# An antibody Fv against a bacterial SMI1/KNR4 family protein

A tryptophan carried on a loop was the most distinctive residue of this site on a bacterial SMI1/KNR4 family protein. Nearby lay an acidic loop and a patch of nonpolar side chains.

Target sequence: MNNYQELLPTGYQWVKKQSIFGYEPFSQLQPWYLLSEEKIFWVHKNWRTDKKILVFAQRQDCDSLAGINFDENLNEFNEIYLIQGWTPEGFEIIETYKTFWEWFKSVIDDIQEWVEVE

Starting Fv: VH: QVQLQESGPGLVKPSETLSVTCTVSGGSVSEEFNFSGWIRQPPGKGLEWIGSIFYNGKTFYNPSLKSRVTISVDTSKNQFSLKLSSVTAADTAVYYCARTPSVEVPLIPLVSRGLFAHWGQGTLVTVSS VL: DIQMTQSPSTLSASVGDSVTITCRASQSIRYELAWYQQKPGKAPKLLIYKASILESGVPSRFSGSGSGTEFTLTISSLQPDDFATYYCQQFNKPPFTFGQGTKLEIK

A model of the two together, with the target as the first chain:
């Protein structure tokens, strides 16, 4: 069992503690869900890169992933990358958020769009 | 391998409701992370996405048709259906049901909500008096 | 809505030729483009997704490239079975839209 939880930022810990999220098939953050502990993964162990990005969340309706960027010493940069996996080059960074909270604000925008789509 | 088969009446009168059903075999209509969709093609013309239904029941409709479209699932029959109300001659088309791919991935599924890998053979529906 | 424009509308070629079909999106769709082949009276068949990834069972003479707004489908060493209509489709943002099609005819 991997202990990646301790590497994740305070905002992630707060969200998880509130029990306002879920995993498949239901999430209170639809269309986003947090990956279960056994599914949290490093980008460099799945796609060719020297970047240390720890993926912790995924969209249910597309292949967008959220990951946190680290330096080589595993110090947190506080950046969250929105990435798309399974691209011709392996993966692509779509957006960068300076903090977990900036990314989480974008999650709220995605939830609004999800709810208002009929 | 997943297979899709459309069924329904081939002729619908103007102002009535067009109804087509897609039967899924070789897989479940409610398979996780899959979208089931409807696409139409007027004779001799291009393809138009009508709408899709996600495995959890959430629907997505083309805004141009949204006021007239309903997509639903019957899990007991392994089917999903299209209803298009208030039809006119412009709704004459071949109606295809389709489904997103099931892609094997290391840890999590590849999900592509508008990508259709599995298609039925199509059924022509004519709107005529 | 994202408009998808294909060129050419009709393409004539001989068995053994190599051909290229282009597809332009009205705004960036990154890699979220698919190519379909459709023969008369048949459903579309998915050939390529994510701009360049071949669907299982599709011959390697089919290839795709591009990102953003400009995409190409290349068919090398044309076979008789390849004469069909080809559609690009974006799956970036609903409504999911198709190009108008390119008919590949035998010369």

Every structure here was predicted, and every binding outcome was computed from those models rather than measured. Antibody residues carry H: or L: for the heavy or light chain and are numbered sequentially along each, while target residues have no prefix. Each candidate was made from, and compared with, the working design, meaning the best one so far.

## The acidic loop and the heavy-chain CDRs

Candidate 1 was H:F35W/H:V111A. H:Phe35 in CDR-H1 had rested against Asp61, while H:Val111 in CDR-H3 had touched Asp61 and Cys62 and shared a backbone hydrogen bond with Asp63. The pair was computed to be favorable and entered the working design. H:Trp35 kept the packing and added a hydrogen bond to the Asp61 backbone, and H:Ala111 preserved the valine's contacts. The indole NH, a donor that phenylalanine lacks, may have helped, although neither substitution was tested alone.

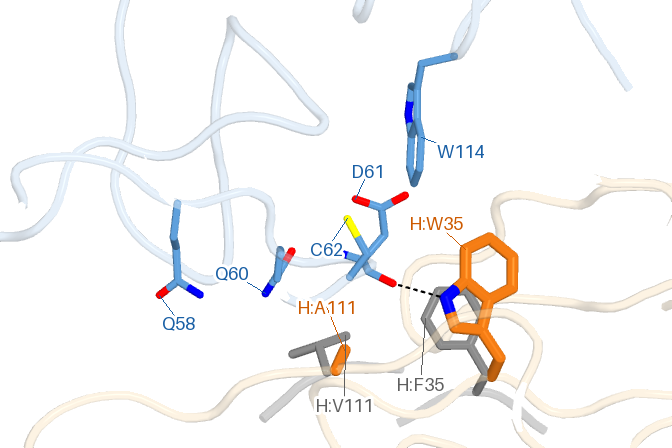
H:F35W/H:V111A beside Gln60, Asp61 and Cys62, with old side chains in gray, new ones in orange and target residues in blue. Dashes in these pictures mark polar contacts in a single prediction; the description keeps to bonds found in a majority of the models.

Candidate 2 combined H:S102Y/H:I108M/L:K50F. In CDR-H3, H:Ser102 had grazed Trp86 and H:Ile108 had lain against Leu35, Lys39 and Phe41. L:Lys50 in CDR-L2 had formed a salt bridge with Asp63. This set was expected to reduce affinity greatly and was dropped. The new side chains could not be placed reliably, so no contacts explained the result. Phenylalanine cannot form a salt bridge, but either heavy-chain substitution could also have contributed.

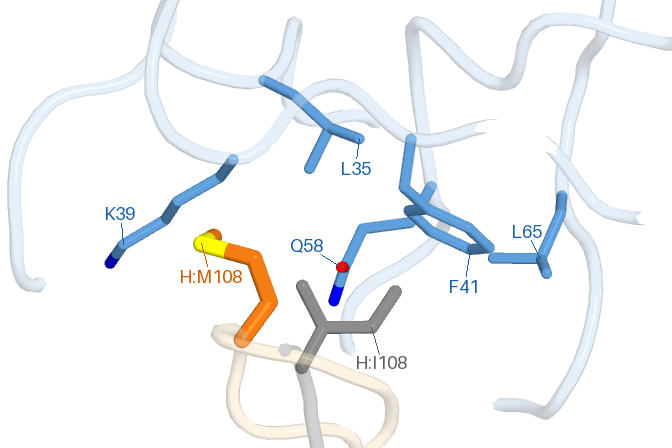
H:I108M among Leu35, Lys39, Phe41 and Leu65.

Candidate 3 was H:F54L/H:P106G. H:Phe54 in CDR-H2 had contacted Gln60 and Asp61, and H:Pro106 in CDR-H3 had leaned on Asn46. Expected to enhance affinity, the pair was carried forward. H:Leu54 met Asp61 and Trp114, and the H:Gly106 backbone hydrogen-bonded to Asn46. Replacing proline frees the backbone and restores its NH, which may have let the loop settle, though the leucine's share could not be separated.

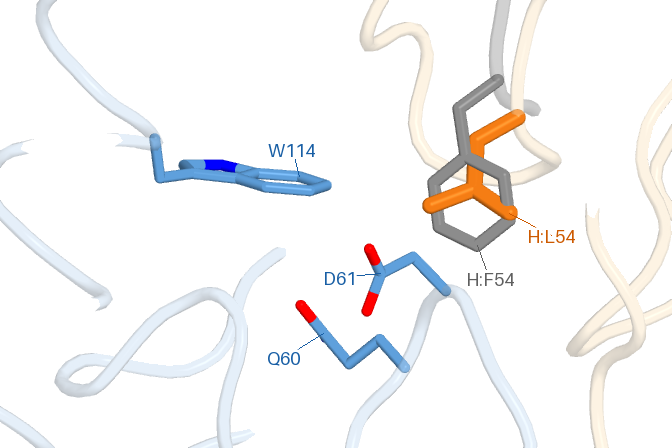
H:F54L with Gln60, Asp61 and Trp114.

## Around Trp86, Gln60 and Glu92

Candidate 4 made the single CDR-H3 substitution H:V103H, at a valine that had packed against Trp86. Predicted affinity was essentially unchanged, and the working design stood. The histidine found no consistent partner, and H:Pro101 also lost Trp86, which suggested that these particular contacts mattered little.

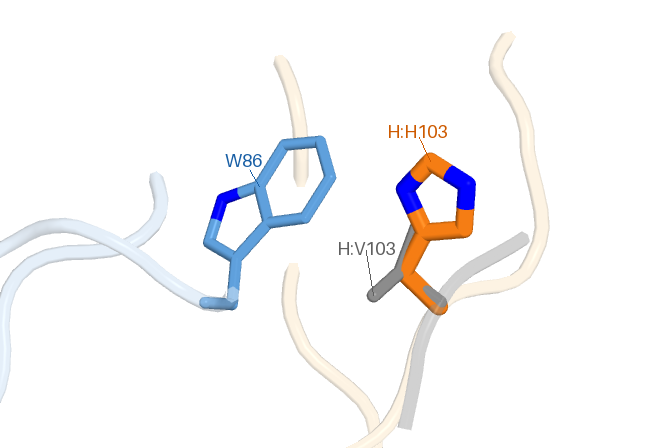
H:V103H near Trp86.

Candidate 5 was H:N56S/H:V103H/H:P109K. H:Asn56 in CDR-H2 had hydrogen-bonded to Gln30, H:Val103 had touched Trp86, and H:Pro109 in CDR-H3 had bonded to Gln58 through its backbone. The combination was computed to be favorable and became the working design. H:Ser56 bonded to Gln60 instead, H:His103 reached Trp86 this time, and H:Lys109 kept the backbone bond. Since the histidine alone had been neutral, the gain probably involved the other substitutions, perhaps through the redirected hydrogen bond or added positive charge near an acidic surface.

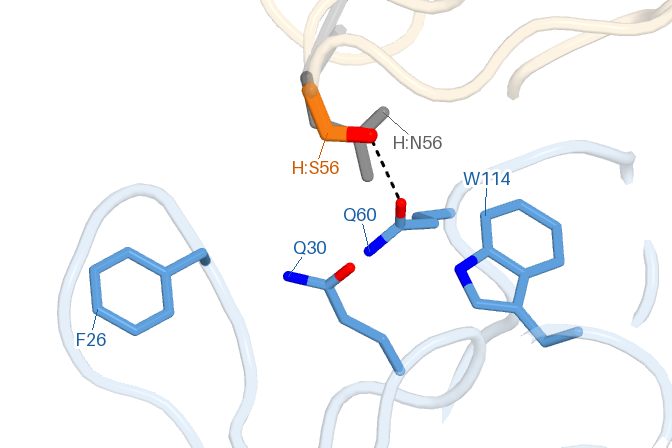
H:N56S with Phe26, Gln30, Gln60 and Trp114.

Candidate 6 carried H:L54S/H:H103Y/L:R30W. H:Leu54 had contacted Gln60, Asp61 and Trp114, and H:His103 had lain against Trp86. L:Arg30 in CDR-L1 had made a hydrogen bond to Gln84 and a salt bridge to Glu92. The set was computed to be unfavorable and was not kept. H:Tyr103 still touched Trp86, but H:Ser54 had no stable contact, and L:Trp30 offered only packing against Glu92 and Ile94. The H:Trp35 hydrogen bond also moved from the Asp61 backbone to that of Gln60. Lost nonpolar bulk and the lost charge pair were both plausible costs.

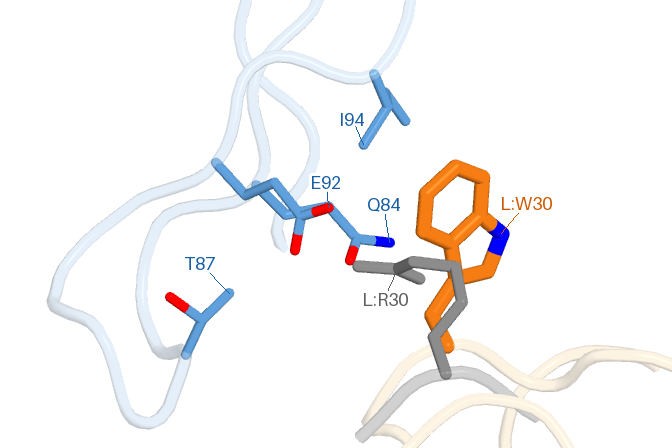
L:R30W beside Gln84, Thr87, Glu92 and Ile94.

Candidate 7, H:I108N/L:R30H, replaced the isoleucine lying on Lys39 and Phe41 and the arginine bonded to Gln84 and Glu92. A large reduction in affinity was expected, so it was set aside. H:Asn108 kept those neighbors and hydrogen-bonded to the Lys39 backbone, whereas L:His30 made no lasting contact. H:Trp35 again lost its bond to Asp61. The new hydrogen bond apparently could not offset those losses, and a polar amide may have suited the Phe41 ring poorly.

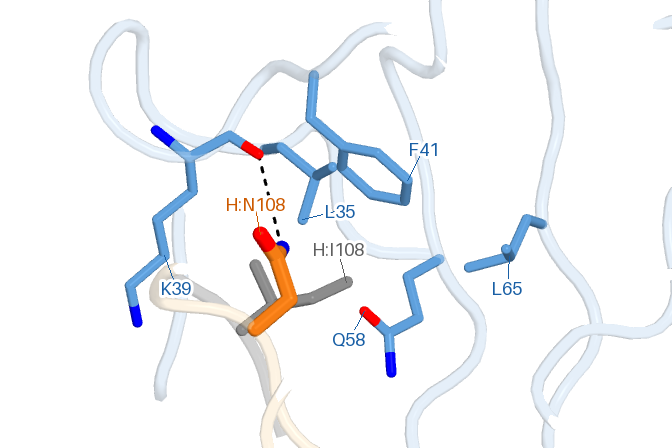
H:I108N among Leu35, Lys39, Phe41 and Leu65.

## CDR-H2 and the Trp114 side

Candidate 8 was H:F60Y, at a CDR-H2 ring that had touched Val117. It was computed to be neutral and was not adopted. The tyrosine lay against Glu118 instead, seemingly an even trade.

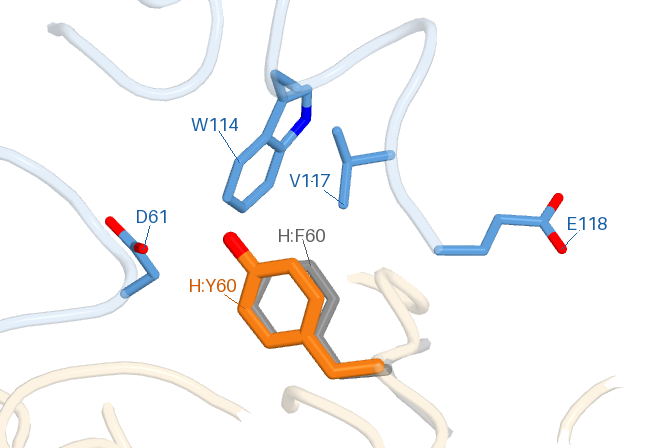
H:F60Y near Trp114, Val117 and Glu118.

Candidate 9 was H:Y55W/H:Y61H/L:Y31S. In CDR-H2, H:Tyr55 had rested on Gln60 and H:Tyr61 had just brushed Glu118, while L:Tyr31 in CDR-L1 had contacted Pro88. Expected affinity stayed about level, and the working design was retained. H:Trp55 spread across Glu24, Pro25, Tyr33 and Gln60 and bonded to the Gln60 backbone. H:His61 remained marginal, and L:Ser31 had no regular partner. Gains on the heavy chain may have canceled a loss on the light chain.

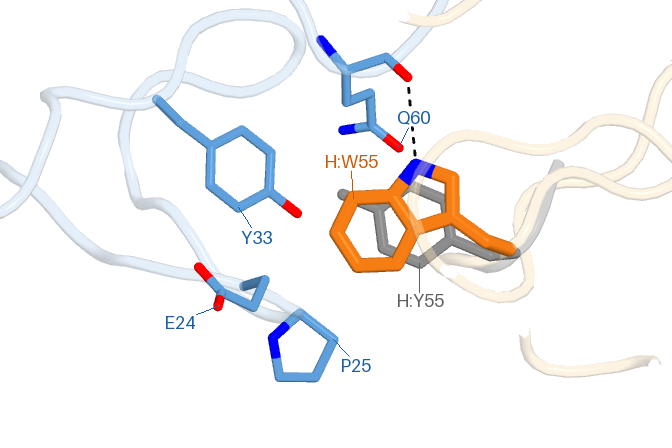
H:Y55W with Glu24, Pro25, Tyr33 and Gln60.

Candidate 10, H:W35F/H:L54F/H:H103R, restored two starting phenylalanines and added an arginine. H:Trp35 had bonded to the Asp61 backbone, H:Leu54 had touched Gln60, Asp61 and Trp114, and H:His103 had met Trp86. No appreciable change was computed, and the set was not carried forward. The phenylalanines gave up that hydrogen bond and the Trp114 contact, while H:Arg103 stayed on Trp86 and bonded to the Gly85 backbone. Together with new hydrogen bonds from H:Arg113 to Asp61 and from L:Glu32 to Gln84, this may have compensated.

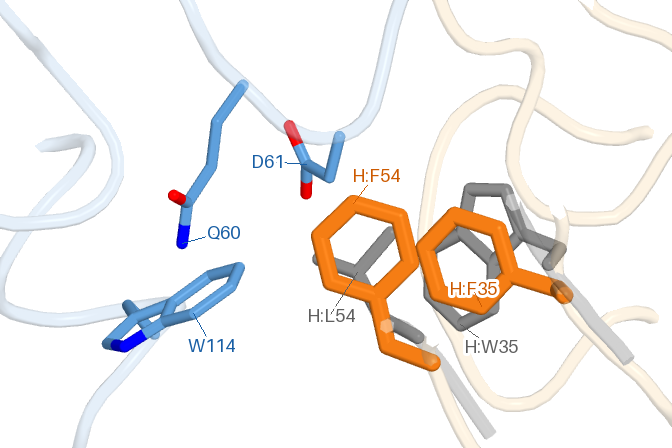
H:W35F/H:L54F beside Gln60, Asp61 and Trp114.

## The Leu65 patch and its surroundings

Candidate 11 was H:F60G/H:L110F. H:Phe60 had contacted Val117, and H:Leu110 in CDR-H3 had sat among Asp63, Leu65 and Trp86. The pair was expected to reduce affinity and was discarded. H:Gly60 no longer reached the target consistently, and H:Phe110 kept Asp63 and Leu65 but not Trp86. Either the missing CDR-H2 ring or a poorer fit in CDR-H3 could have been responsible.

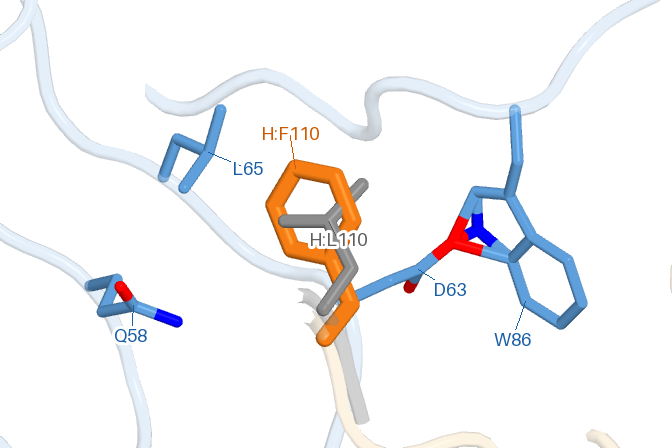
H:L110F with Gln58, Asp63, Leu65 and Trp86.

Candidate 12, H:K58N/H:L110F, changed the same leucine along with a CDR-H2 lysine that had packed against Trp114 and bonded to its backbone. The computed effect was unfavorable, leaving the working design in place. H:Asn58 still touched Trp114 but bonded to Gln30 instead. H:Phe110 kept all the leucine's partners and added Trp47, so wider contact did not ensure a better prediction. The shared phenylalanine was a suspect in both candidates, though it was never isolated.

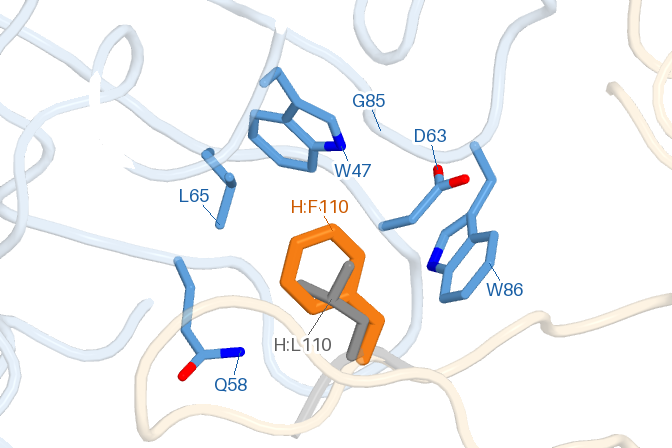
H:L110F among Trp47, Asp63, Leu65, Gly85 and Trp86.

## The light chain and CDR-H3 near Asp63

Candidate 13 was L:F91G, at a CDR-L3 residue with no persistent target contact. The substitution was computed to be favorable and joined the working design. Glycine made no such contact either, but L:Ile53 in CDR-L2 now touched Pro88. Direct contacts did not explain the gain; removing the ring may have let neighboring loops shift.

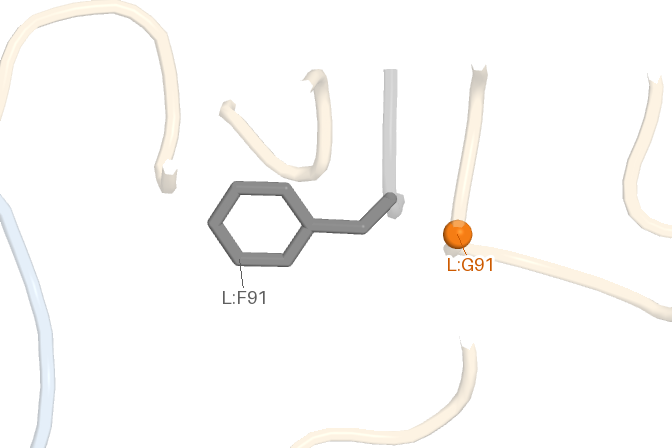
L:F91G, with no target residue near enough to be drawn.

Candidate 14 was H:L110N, at the leucine that by then lay against Asp63, Leu65 and Gly85. It was expected to reduce affinity, and the leucine stayed. H:Asn110 touched Asp63 and Trp86 but lost Leu65 and Gly85, and the antibody's other contacts around Trp86 were reshuffled. Asparagine is close to leucine in size, so the result suggested a preference for a nonpolar side chain beside Leu65.

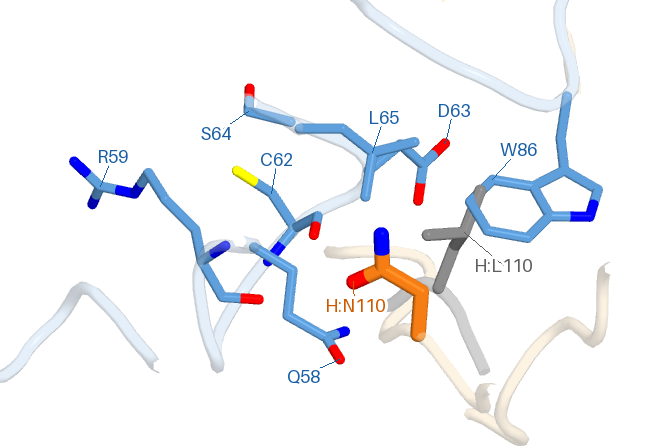
H:L110N with Gln58, Asp63, Leu65 and Trp86.

Candidate 15 was H:A111I/L:Y31M. H:Ala111 had touched Asp61 and Cys62 and paired with the Asp63 backbone. L:Tyr31 had hydrogen-bonded to Gln84 and rested on Thr87 and Pro88. Computed to be unfavorable, the pair was not kept. H:Ile111 merely reproduced the alanine's contacts, while L:Met31 only skimmed Glu92. H:Phe33 also lost Gln58 and Gln60, and L:Arg30 lost its bond to Gln84. The missing tyrosine, crowding by the isoleucine, or both may have accounted for the result.

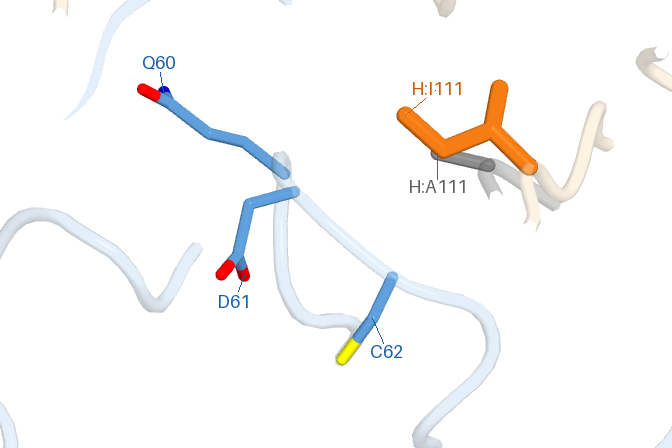
H:A111I beside Gln60, Asp61 and Cys62.

## The whole interface

The best design overall was candidate 13, which carried H:F35W/H:F54L/H:N56S/H:V103H/H:P106G/H:P109K/H:V111A/L:F91G. Together these substitutions were expected to enhance affinity greatly over the start, and the interface was modelled with confidence.

Final Fv: VH: QVQLQESGPGLVKPSETLSVTCTVSGGSVSEEFNWSGWIRQPPGKGLEWIGSILYSGKTFYNPSLKSRVTISVDTSKNQFSLKLSSVTAADTAVYYCARTPSHEVGLIKLASRGLFAHWGQGTLVTVSS VL: DIQMTQSPSTLSASVGDSVTITCRASQSIRYELAWYQQKPGKAPKLLIYKASILESGVPSRFSGSGSGTEFTLTISSLQPDDFATYYCQQGNKPPFTFGQGTKLEIK

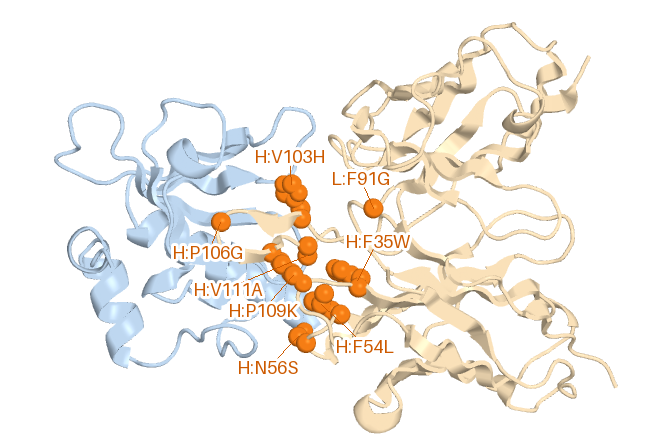
The final complex, with the target in pale blue, the Fv in pale orange and side chains that differ from the start as orange spheres.

The predictions favored a CDR-H3 with branched aliphatic side chains on the nonpolar patch: H:Ile108 against Phe41 and H:Leu110 against Leu65. Its backbone also carried the interface, with H:Gly106, H:Lys109 and the small H:Ala111 bonding to Asn46, Gln58 and Asp63, respectively. Both chains surrounded Trp86, where heavy position 103 tolerated several residues.

Along the acidic loop, the favored design paired H:Arg113 with Asp61 and L:Lys50 with Asp63, and supplied hydrogen bonds from H:Trp35 and H:Ser56. Nonpolar bulk from H:Leu54 and H:Phe60 joined H:Lys58 at Trp114. On the light chain, the predictions favored a positive L:Arg30 facing Glu92, an aromatic L:Tyr31 on Pro88, and glycine over phenylalanine at position 91.

The clearest thing to avoid was a polar asparagine at heavy position 110. On evidence from combined substitutions only, the predictions also disfavored replacing H:Ile108, enlarging H:Leu110 or H:Ala111, cutting back H:Leu54 or H:Phe60, and giving up H:Lys58 or the light-chain salt bridges.